# An antibody Fv against a bacterial NifU N-terminal domain-containing protein

The target, a bacterial NIF system FeS cluster assembly NifU N-terminal domain-containing protein: MHEAIRTYYQKLLKTGFEYTGEIKNASIFLKTFGAVSPVCGSPDDFLFLYIQVDNNRISDIKYQCITDPTTNVAIEVLCSLVKGKTLEEASLLKADAFNQFLGCEDELMQEKAEFLLEFLKEEVLRYKTQTK

The starting Fv, with heavy (HC) and light (LC) chains each numbered sequentially: VH: DVQLQESGPSLVKPSQTLSLTCSVTGDSKSSSYSSWIRKFPGNRLEYMGFVSRYGYTNYNPSLKSRISITRDTSKNQYYLDLNSVTTEDTATYYCANIRVGYWGQGTLVTVSA VL: DIVLTQSPATLSVTPGNSVSLSCRASQSVDHYLHWYQQKSHESPRLLIKYASLRHSGIPSRFSGSGSGTDFTLSINSVETEDFGMYFCQQSDRAPLTFGGGTKLEIK

Predicted starting complex, target first:
Amino acid sequence: MHEAIRTYYQKLLKTGFEYTGEIKNASIFLKTFGAVSPVCGSPDDFLFLYIQVDNNRISDIKYQCITDPTTNVAIEVLCSLVKGKTLEEASLLKADAFNQFLGCEDELMQEKAEFLLEFLKEEVLRYKTQTK
Amino acid sequence: DVQLQESGPSLVKPSQTLSLTCSVTGDSKSSSYSSWIRKFPGNRLEYMGFVSRYGYTNYNPSLKSRISITRDTSKNQYYLDLNSVTTEDTATYYCANIRVGYWGQGTLVTVSA
Amino acid sequence: DIVLTQSPATLSVTPGNSVSLSCRASQSVDHYLHWYQQKSHESPRLLIKYASLRHSGIPSRFSGSGSGTDFTLSINSVETEDFGMYFCQQSDRAPLTFGGGTKLEIK
């Protein structure tokens, strides 16, 4: 794990994970677990991501997970990058935004970012087809 | 473009180990993982399991004591070993990245004395 | 394990007509239900993911709907190239499971 990622994780342990929680009746709900997703480290790991959409914007985002520290950092960075964005802006995010946020380049973090962003993009597209 | 290709024997005797290789080409990101799926005579599909890029595995409980899925990252290859086969393991075996929808062509393995 | 039951087992149709294929899950899979086509001597082809999202390159005559336990794949104006097997598959929980398939054949 790159030192910048470790430093950010240690900050989260001290200050709290800002986006942990759930949203009742969330506009978008994303679910994955290690048996079906390489983003999760072990088979029993999981991620639940809850997104509230108001006026085509992500007004709130929360998650619950059991994952390794690198994945937990990736999820927190994702939440920080997309909160307040329009659905279109969130769908256009690239994995290098995670590098810019963390101030480092890490191949493992990039892979997790690519997976999370793809997952988000797919769920946003599904949401749009249902709310026309 | 990503291509997956299964290789290995087409005939295996009962009680032996079935061993297959999945070769992945055309994917420069190397973020792919390999799932193994088999199709029995009669069109029944069974998900066997996967291995992540980092070596984490998840196996169908129906196969848990007999199955091993491994990876050689330097060769971009994935391997399936299925121990103690019987004629009921006769099937077409596919490697796949099931999330993105890339499947190999499949290879028929017959288990016969 | 989640059992996916597809009906009918065989569906005979004249090209140009529209059809609907059913997939019923033994318990809720939310929207984590996907549809595949498999023609003779070919590998499975992903058509629809997450119940209703058409995969890249899939013609607009294919559409999916449903959530929870009841799912439908619809094919408007069936073409001769559409004949073959259709499978649903769930990814809500391990192990991943497939339906028994529906064979679409020419009437």
């Amino acid at each position: 794990m790159h030192e910048a990622i470790r430093t950010y994780y240690q900050k989260l342990l001290k200050t709290g994970f800002e986006y942990t929680g759930e949203i009742k009746n969330a506009s978008i709900f994303l679910k994955t677990f290690g048996a079906v997703s390489p983003v999760c480290g072990s088979p029993d790991d999981f991620l639940f991501l809850y997104i509230q959409v108001d006026n085509n914007r992500i007004s709130d985002i929360k998650y619950q997970c059991i994952t390794d520290p690198t994945t937990n950092v990736a999820i927190e960075v994702l939440c920080s990058l997309v909160k307040g964005k329009t659905l279109e802006e969130a769908s256009l995010l690239k994995a290098d935004a995670f590098n810019q946020f963390l101030g480092c380049e890490d191949e493992l973090m990039q892979e997790k970012a690519e997976f999370l962003l793809e997952f988000l993009k797919e769920e946003v597209l599904r949401y749009k087809t249902q709310t026309k | 473009d990503v291509q997956l290709q299964e290789s290995g024997p087409s005939l295996v005797k009962p009680s032996q180990t079935l061993s297959l290789t999945c070769s992945v080409t055309g994917d420069s990101k190397s973020s792919s993982y390999s799932s193994w799926i088999r199709k029995f005579p009669g069109n029944r599909l069974e998900y066997m399991g996967f291995v992540s890029r980092y070596g984490y595995t998840n196996y169908n409980p129906s196969l848990k004591s007999r199955i091993s899925i491994t990876r050689d990252t330097s060769k971009n290859q994935y391997y399936l070993d299925l121990n103690s086969v019987t004629t009921e393991d006769t099937a077409t075996y596919y490697c796949a990245n099931i999330r993105v929808g890339y499947w190999g062509q499949g290879t028929l393995v017959t288990v016969s004395a | 394990d989640i059992v996916l039951t597809q009906s009918p087992a065989t569906l005979s149709v004249t090209p140009g007509n529209s059809v609907s294929l059913s997939c019923r899950a033994s318990q809720s899979v939310d929207h984590y239900l996907h549809w595949y086509q498999q023609k003779s001597h070919e590998s499975p082809r992903l058509l629809i993911k997450y119940a209703s999202l058409r995969h890249s390159g899939i013609p607009s005559r294919f559409s999916g709907s449903g959530s929870g336990t009841d799912f439908t794949l619809s094919i408007n104006s069936v073409e001769t190239e559409d004949f073959g097997m259709y499978f649903c598959q769930q990814s809500d929980r391990a192990p991943l499971t497939f339906g028994g398939g529906t064979k679409l054949e020419i009437k």

All structures and binding effects here are a prediction model's plausible guesses, not measurements.

## Asparagine at HC 32 and LC 52

Asparagine in place of both HC Ser32 and LC Ser52 is predicted to strengthen binding greatly. HC Ser32 has no stable contact, whereas the longer asparagine reaches the target's helical Phe115, as HC Tyr33 now does too. HC Ser52 also gains a hydrogen bond to target Glu111. LC 52 remains peripheral, suggesting that the HC replacement matters more, though neither is tested alone. This design becomes the template.

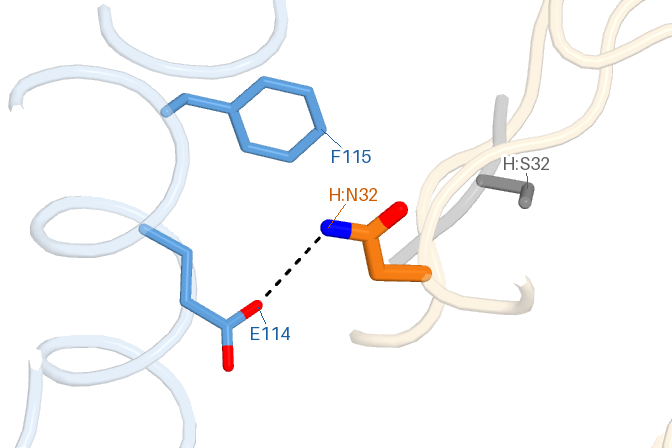
Asparagine (orange) in place of HC Ser32 (gray), with target Glu114 and Phe115 (blue). Each close-up shows one of several predicted models, with close polar atoms joined by dashes; the description keeps to bonds found in a majority of the models.

## Histidine at LC 32, phenylalanine at LC 50

Histidine in place of LC Tyr32, with phenylalanine in place of LC Tyr50, is expected to hurt badly. LC Tyr32 hydrogen-bonds to the target's Lys31 backbone and Glu123, linking a strand and a helix; histidine merely rests against Lys31. Phenylalanine, lacking a hydroxyl, gives up LC Tyr50's hydrogen bond to target Glu122. The template stays.

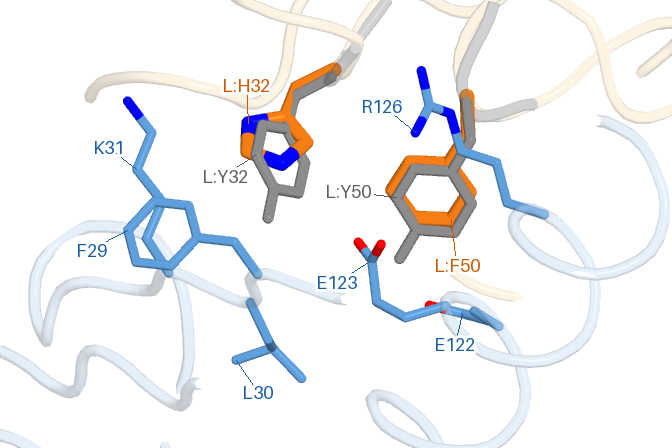
The LC Tyr32 and Tyr50 replacements, with target Lys31, Glu122 and Glu123.

## Phenylalanine at HC 54, asparagine at LC 92

A design with phenylalanine in place of HC Tyr54 and asparagine in place of LC Asp92 is predicted to bind much more weakly. The salt bridge from LC 92 to target Lys31 becomes a neutral hydrogen bond. Phenylalanine still lies against target Leu108, but HC residues 52 to 54 all lose their hydrogen bonds to target Glu111. Either loss could be responsible.

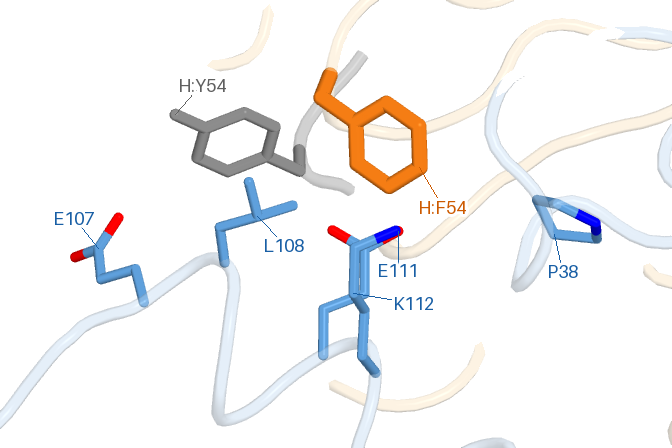
Phenylalanine in place of HC Tyr54, near target Glu107, Leu108 and Glu111.

## Phenylalanine at HC 54, proline at LC 32

Pairing phenylalanine in place of HC Tyr54 with proline in place of LC Tyr32 is expected to hurt severely. No reliable bound arrangement emerges, so new contacts cannot be read. Proline cannot supply tyrosine's hydrogen bonds and may also distort the loop.

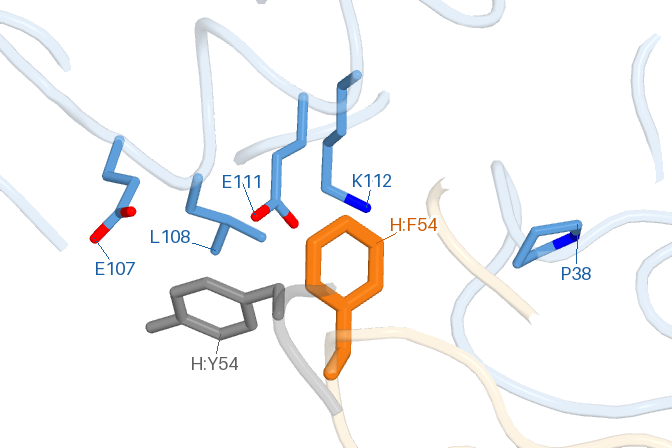
Phenylalanine in place of HC Tyr54, with target Leu108 and Glu111.

## Asparagine at HC 53, glutamine at HC 56

Asparagine in place of HC Arg53 and glutamine in place of HC Tyr56 are together predicted to weaken binding. Glutamine hydrogen-bonds to the target backbone at Gly34 and Cys40, but loses the ring's packing against Gly34 and Gly41. The backbones of HC 53 and 54 also let go of target Glu111. The added polar contact apparently does not cover these losses.

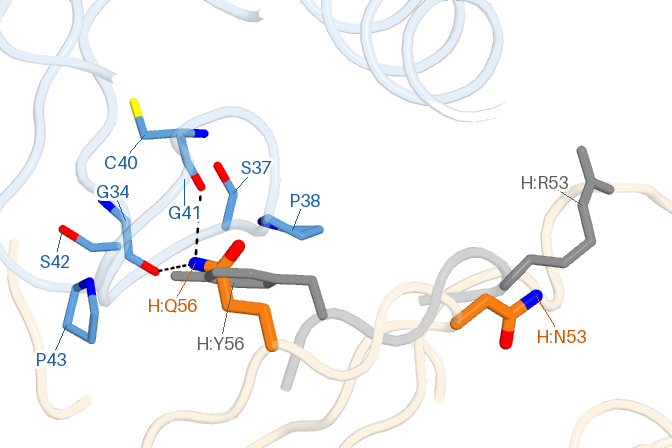
The HC Arg53 and Tyr56 replacements, with target Gly34, Pro38, Cys40 and Gly41.

## Arginine at HC 54, serine at LC 50

With arginine in place of HC Tyr54 and serine in place of LC Tyr50, binding is predicted to strengthen. Arginine keeps the backbone hydrogen bond to target Glu111 and lies along that residue, plausibly suiting the acidic helix. Serine surrenders the hydrogen bond to target Glu122, but LC Lys49 now packs against Glu122 and LC Leu53 against target Arg126. LC Tyr50 thus appears dispensable here, and both replacements enter the template.

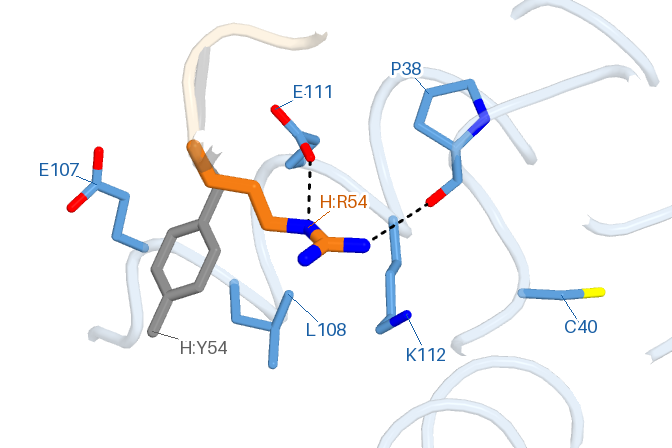
Arginine in place of HC Tyr54, beside target Glu107, Leu108 and Glu111.

## Lysine at HC 99, isoleucine at LC 91

A large loss of binding is predicted for lysine in place of HC Arg99 with isoleucine in place of LC Ser91. The arginine lies against target Phe115 and Phe119 while forming salt bridges to Glu118 and Glu122. Lysine keeps the charge but only grazes this patch, suggesting that arginine's reach and flat guanidinium group matter. Isoleucine, like serine, scarcely meets target Val36.

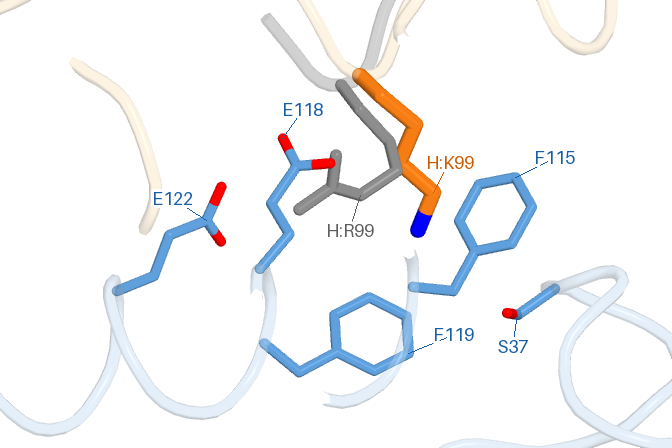
Lysine in place of HC Arg99, with target Phe115, Glu118, Phe119 and Glu122.

## Phenylalanine at HC 52, asparagine at HC 54

Phenylalanine in place of HC Ser52, alongside asparagine in place of HC Arg54, is expected to hurt greatly. The complex cannot be modelled with confidence. In the template, the serine sits against target Pro38 and hydrogen-bonds to Glu111. A bulky ring probably crowds that spot, while asparagine removes a positive charge beside the acidic helix.

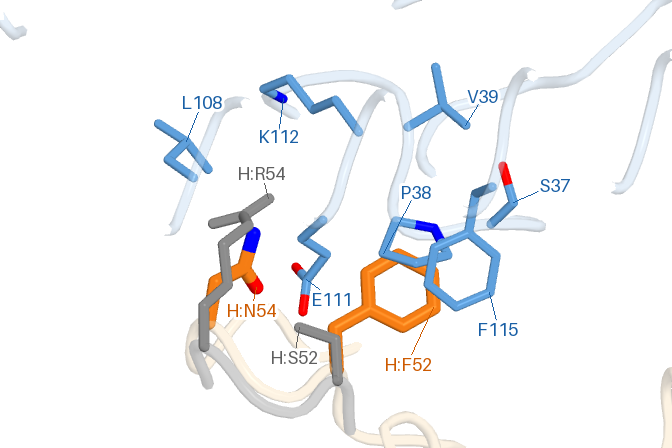
The HC Ser52 and Arg54 replacements, laid onto the template's pose near target Pro38 and Glu111.

## Serine at HC 32, alanine at HC 33

Serine in place of HC Asn32 and alanine in place of HC Tyr33 are predicted to weaken binding sharply. Again the binder's placement is uncertain. Both template residues touch target Phe115, with the asparagine also hydrogen-bonding to Glu114 and the tyrosine contacting Pro38. Shortening both presumably leaves this surface poorly covered.

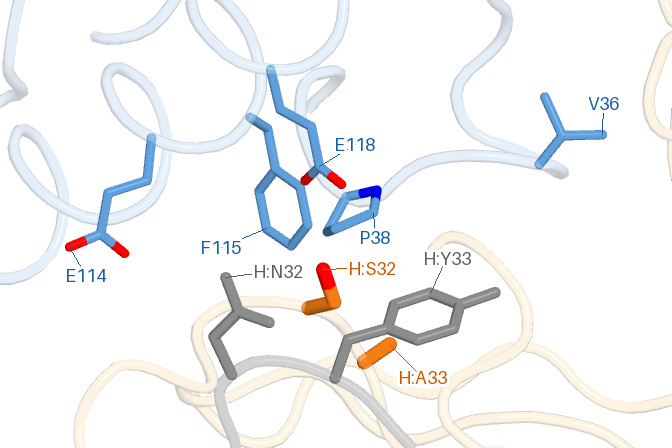
The HC Asn32 and Tyr33 replacements, with target Pro38, Glu114 and Phe115.

## Tyrosine at HC 50, phenylalanine at LC 32

Tyrosine in place of HC Phe50, combined with phenylalanine in place of LC Tyr32, is expected to hurt considerably. The added hydroxyl hydrogen-bonds to the target backbone at Gly34 and Ser37, but HC Tyr56 loses its hold on Gly34 and Pro38, perhaps through competition. At LC 32, the ring stays against target Lys31 while both hydrogen bonds disappear.

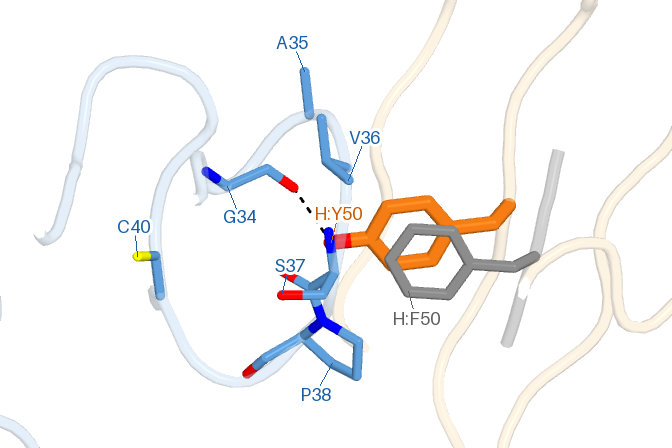
Tyrosine in place of HC Phe50, beside target Gly34, Ser37 and Pro38.

## Alanine at HC 58, glycine at LC 94

Alanine in place of HC Asn58 and glycine in place of LC Ala94 are expected to help. The new alanine touches target Pro43 as well as Ala35, while glycine largely withdraws from Ala35. HC Tyr56 gains a hydrogen bond to the target's Ser42 backbone, and LC Leu96 meets target Val36. Smaller side chains may let this target loop settle closer, although HC Tyr33 loses contact with its Pro38. This design is the new template.

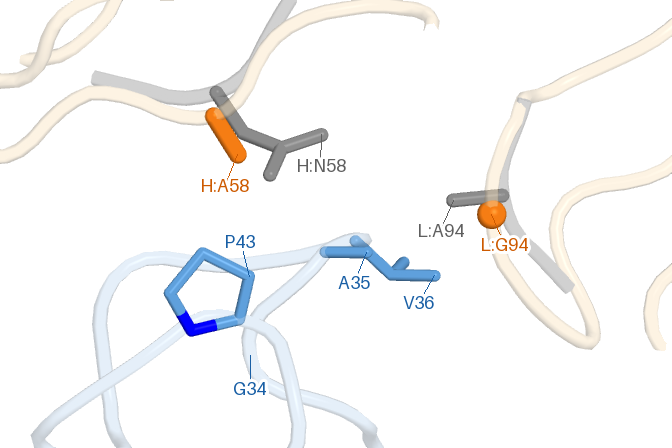
The HC Asn58 and LC Ala94 replacements, with target Ala35, Val36 and Pro43.

## Serine at HC 33, aspartate at HC 56

Binding is predicted to weaken greatly with serine in place of HC Tyr33 and aspartate in place of HC Tyr56. Serine touches target Pro38, but both HC 32 and HC 33 lose Phe115. HC Tyr56 covers the target's Gly34, Pro38, Gly41 and Ser42 and makes two hydrogen bonds to that loop's backbone. Aspartate, short and poorly suited to backbone carbonyls, only brushes the loop.

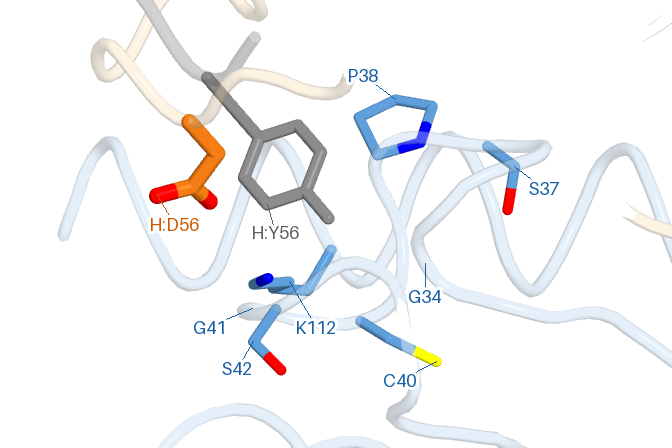
Aspartate in place of HC Tyr56, near target Gly34, Cys40, Gly41 and Ser42.

## Threonine at HC 33, leucine at HC 56

Threonine in place of HC Tyr33, with leucine in place of HC Tyr56, is expected to hurt. Threonine contacts both target Pro38 and Phe115, while leucine retains only Pro38 and makes no hydrogen bonds. Preserving some nonpolar packing may explain why the predicted loss is milder than with serine and aspartate.

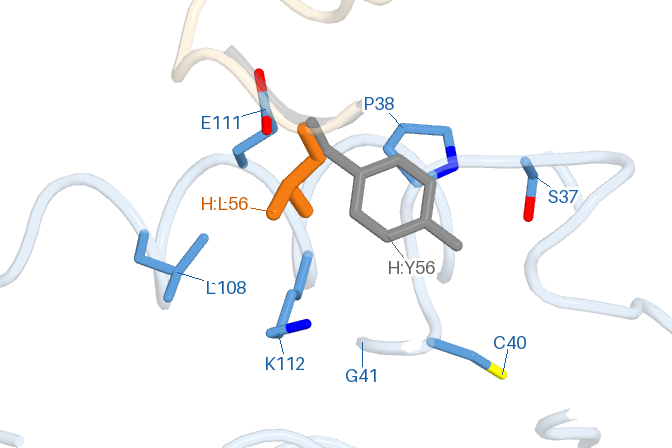
Leucine in place of HC Tyr56, with target Pro38 and Gly41.

## Tyrosine at LC 30, glutamine at LC 31

Tyrosine in place of LC Asp30 and glutamine in place of LC His31 are predicted to leave binding about the same. Tyrosine trades a salt bridge to target Lys31 for packing against Phe29 and Lys31. Glutamine keeps the hydrogen bond to target Glu123 and adds one to the Phe29 backbone, but LC Tyr32 loses its bond to Glu123. Gains and losses seem to cancel, and the template is kept.

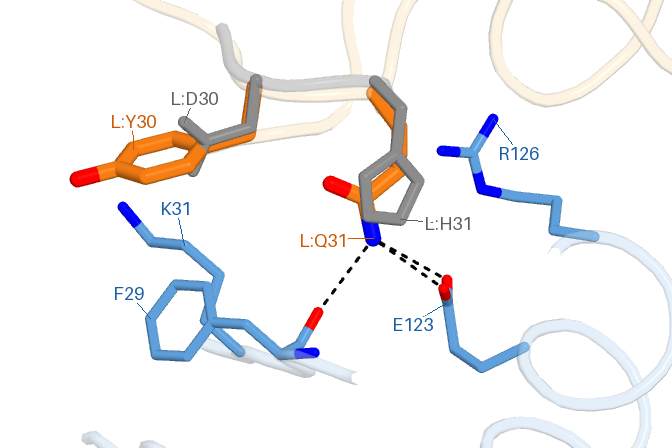
The LC Asp30 and His31 replacements, with target Phe29, Lys31, Glu123 and Arg126.

## Histidine at HC 99, glycine at LC 32

Histidine in place of HC Arg99, together with glycine in place of LC Tyr32, is predicted to weaken binding. Histidine keeps contact with target Phe119 but forms neither salt bridge, and glycine makes no lasting contact. HC Tyr33 gains a hydrogen bond to the target's Val36 backbone. The contacts do not clearly explain why this loss is milder than with other replacements at these positions.

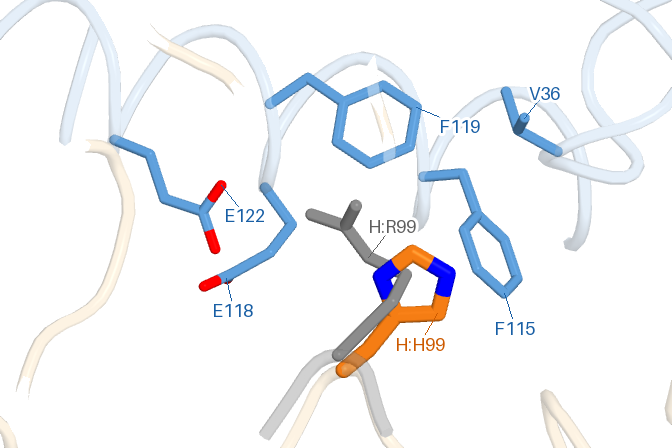
Histidine in place of HC Arg99, near target Glu118, Phe119 and Glu122.

## What this target asks of a binder

The best design carries HC Asn32, Arg54 and Ala58 with LC Ser50, Asn52 and Gly94. Its interface is modelled confidently, and it is predicted to bind far more strongly than the starting Fv.

Its sequence: VH: DVQLQESGPSLVKPSQTLSLTCSVTGDSKSSNYSSWIRKFPGNRLEYMGFVSRRGYTAYNPSLKSRISITRDTSKNQYYLDLNSVTTEDTATYYCANIRVGYWGQGTLVTVSA VL: DIVLTQSPATLSVTPGNSVSLSCRASQSVDHYLHWYQQKSHESPRLLIKSANLRHSGIPSRFSGSGSGTDFTLSINSVETEDFGMYFCQQSDRGPLTFGGGTKLEIK

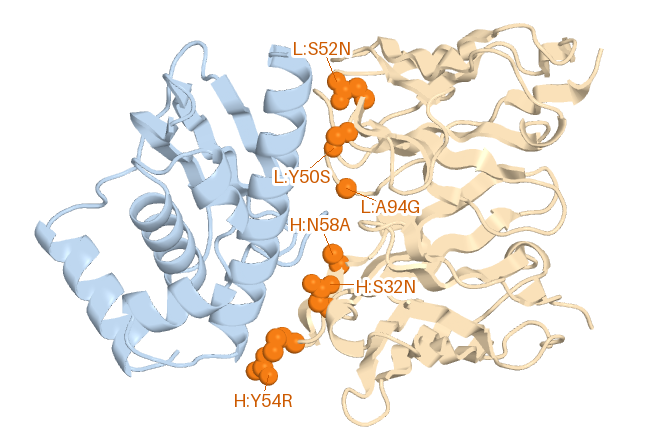
The final complex, with the target pale blue, the binder pale orange and the side chains that differ from the start as orange spheres.

Because replacements come in pairs, preferences at single positions remain inferences. Along the target's acidic helical face, the predictions favor arginine: HC Arg54 pairs with Glu107, HC Arg53 with Glu114, and HC Arg99 with Glu118 and Glu122. They also favor a small hydrogen-bonding HC Ser52 beside target Glu111, and HC Asn32 and Tyr33 covering target Phe115.

The target loop from Gly34 to Pro43 appears to suit the rings of HC Phe50 and Tyr56, flanked by small residues at HC 58 and LC 94. Around target Lys31, the predictions favor LC Asp92 for its charge and LC Tyr32 for its hydroxyl, while LC 30 and 31 tolerate some change.

The predictions argue against shrinking HC Tyr33 or Tyr56, adding bulk at HC 52, removing the hydroxyl of LC Tyr32, or treating lysine as equivalent to HC Arg99.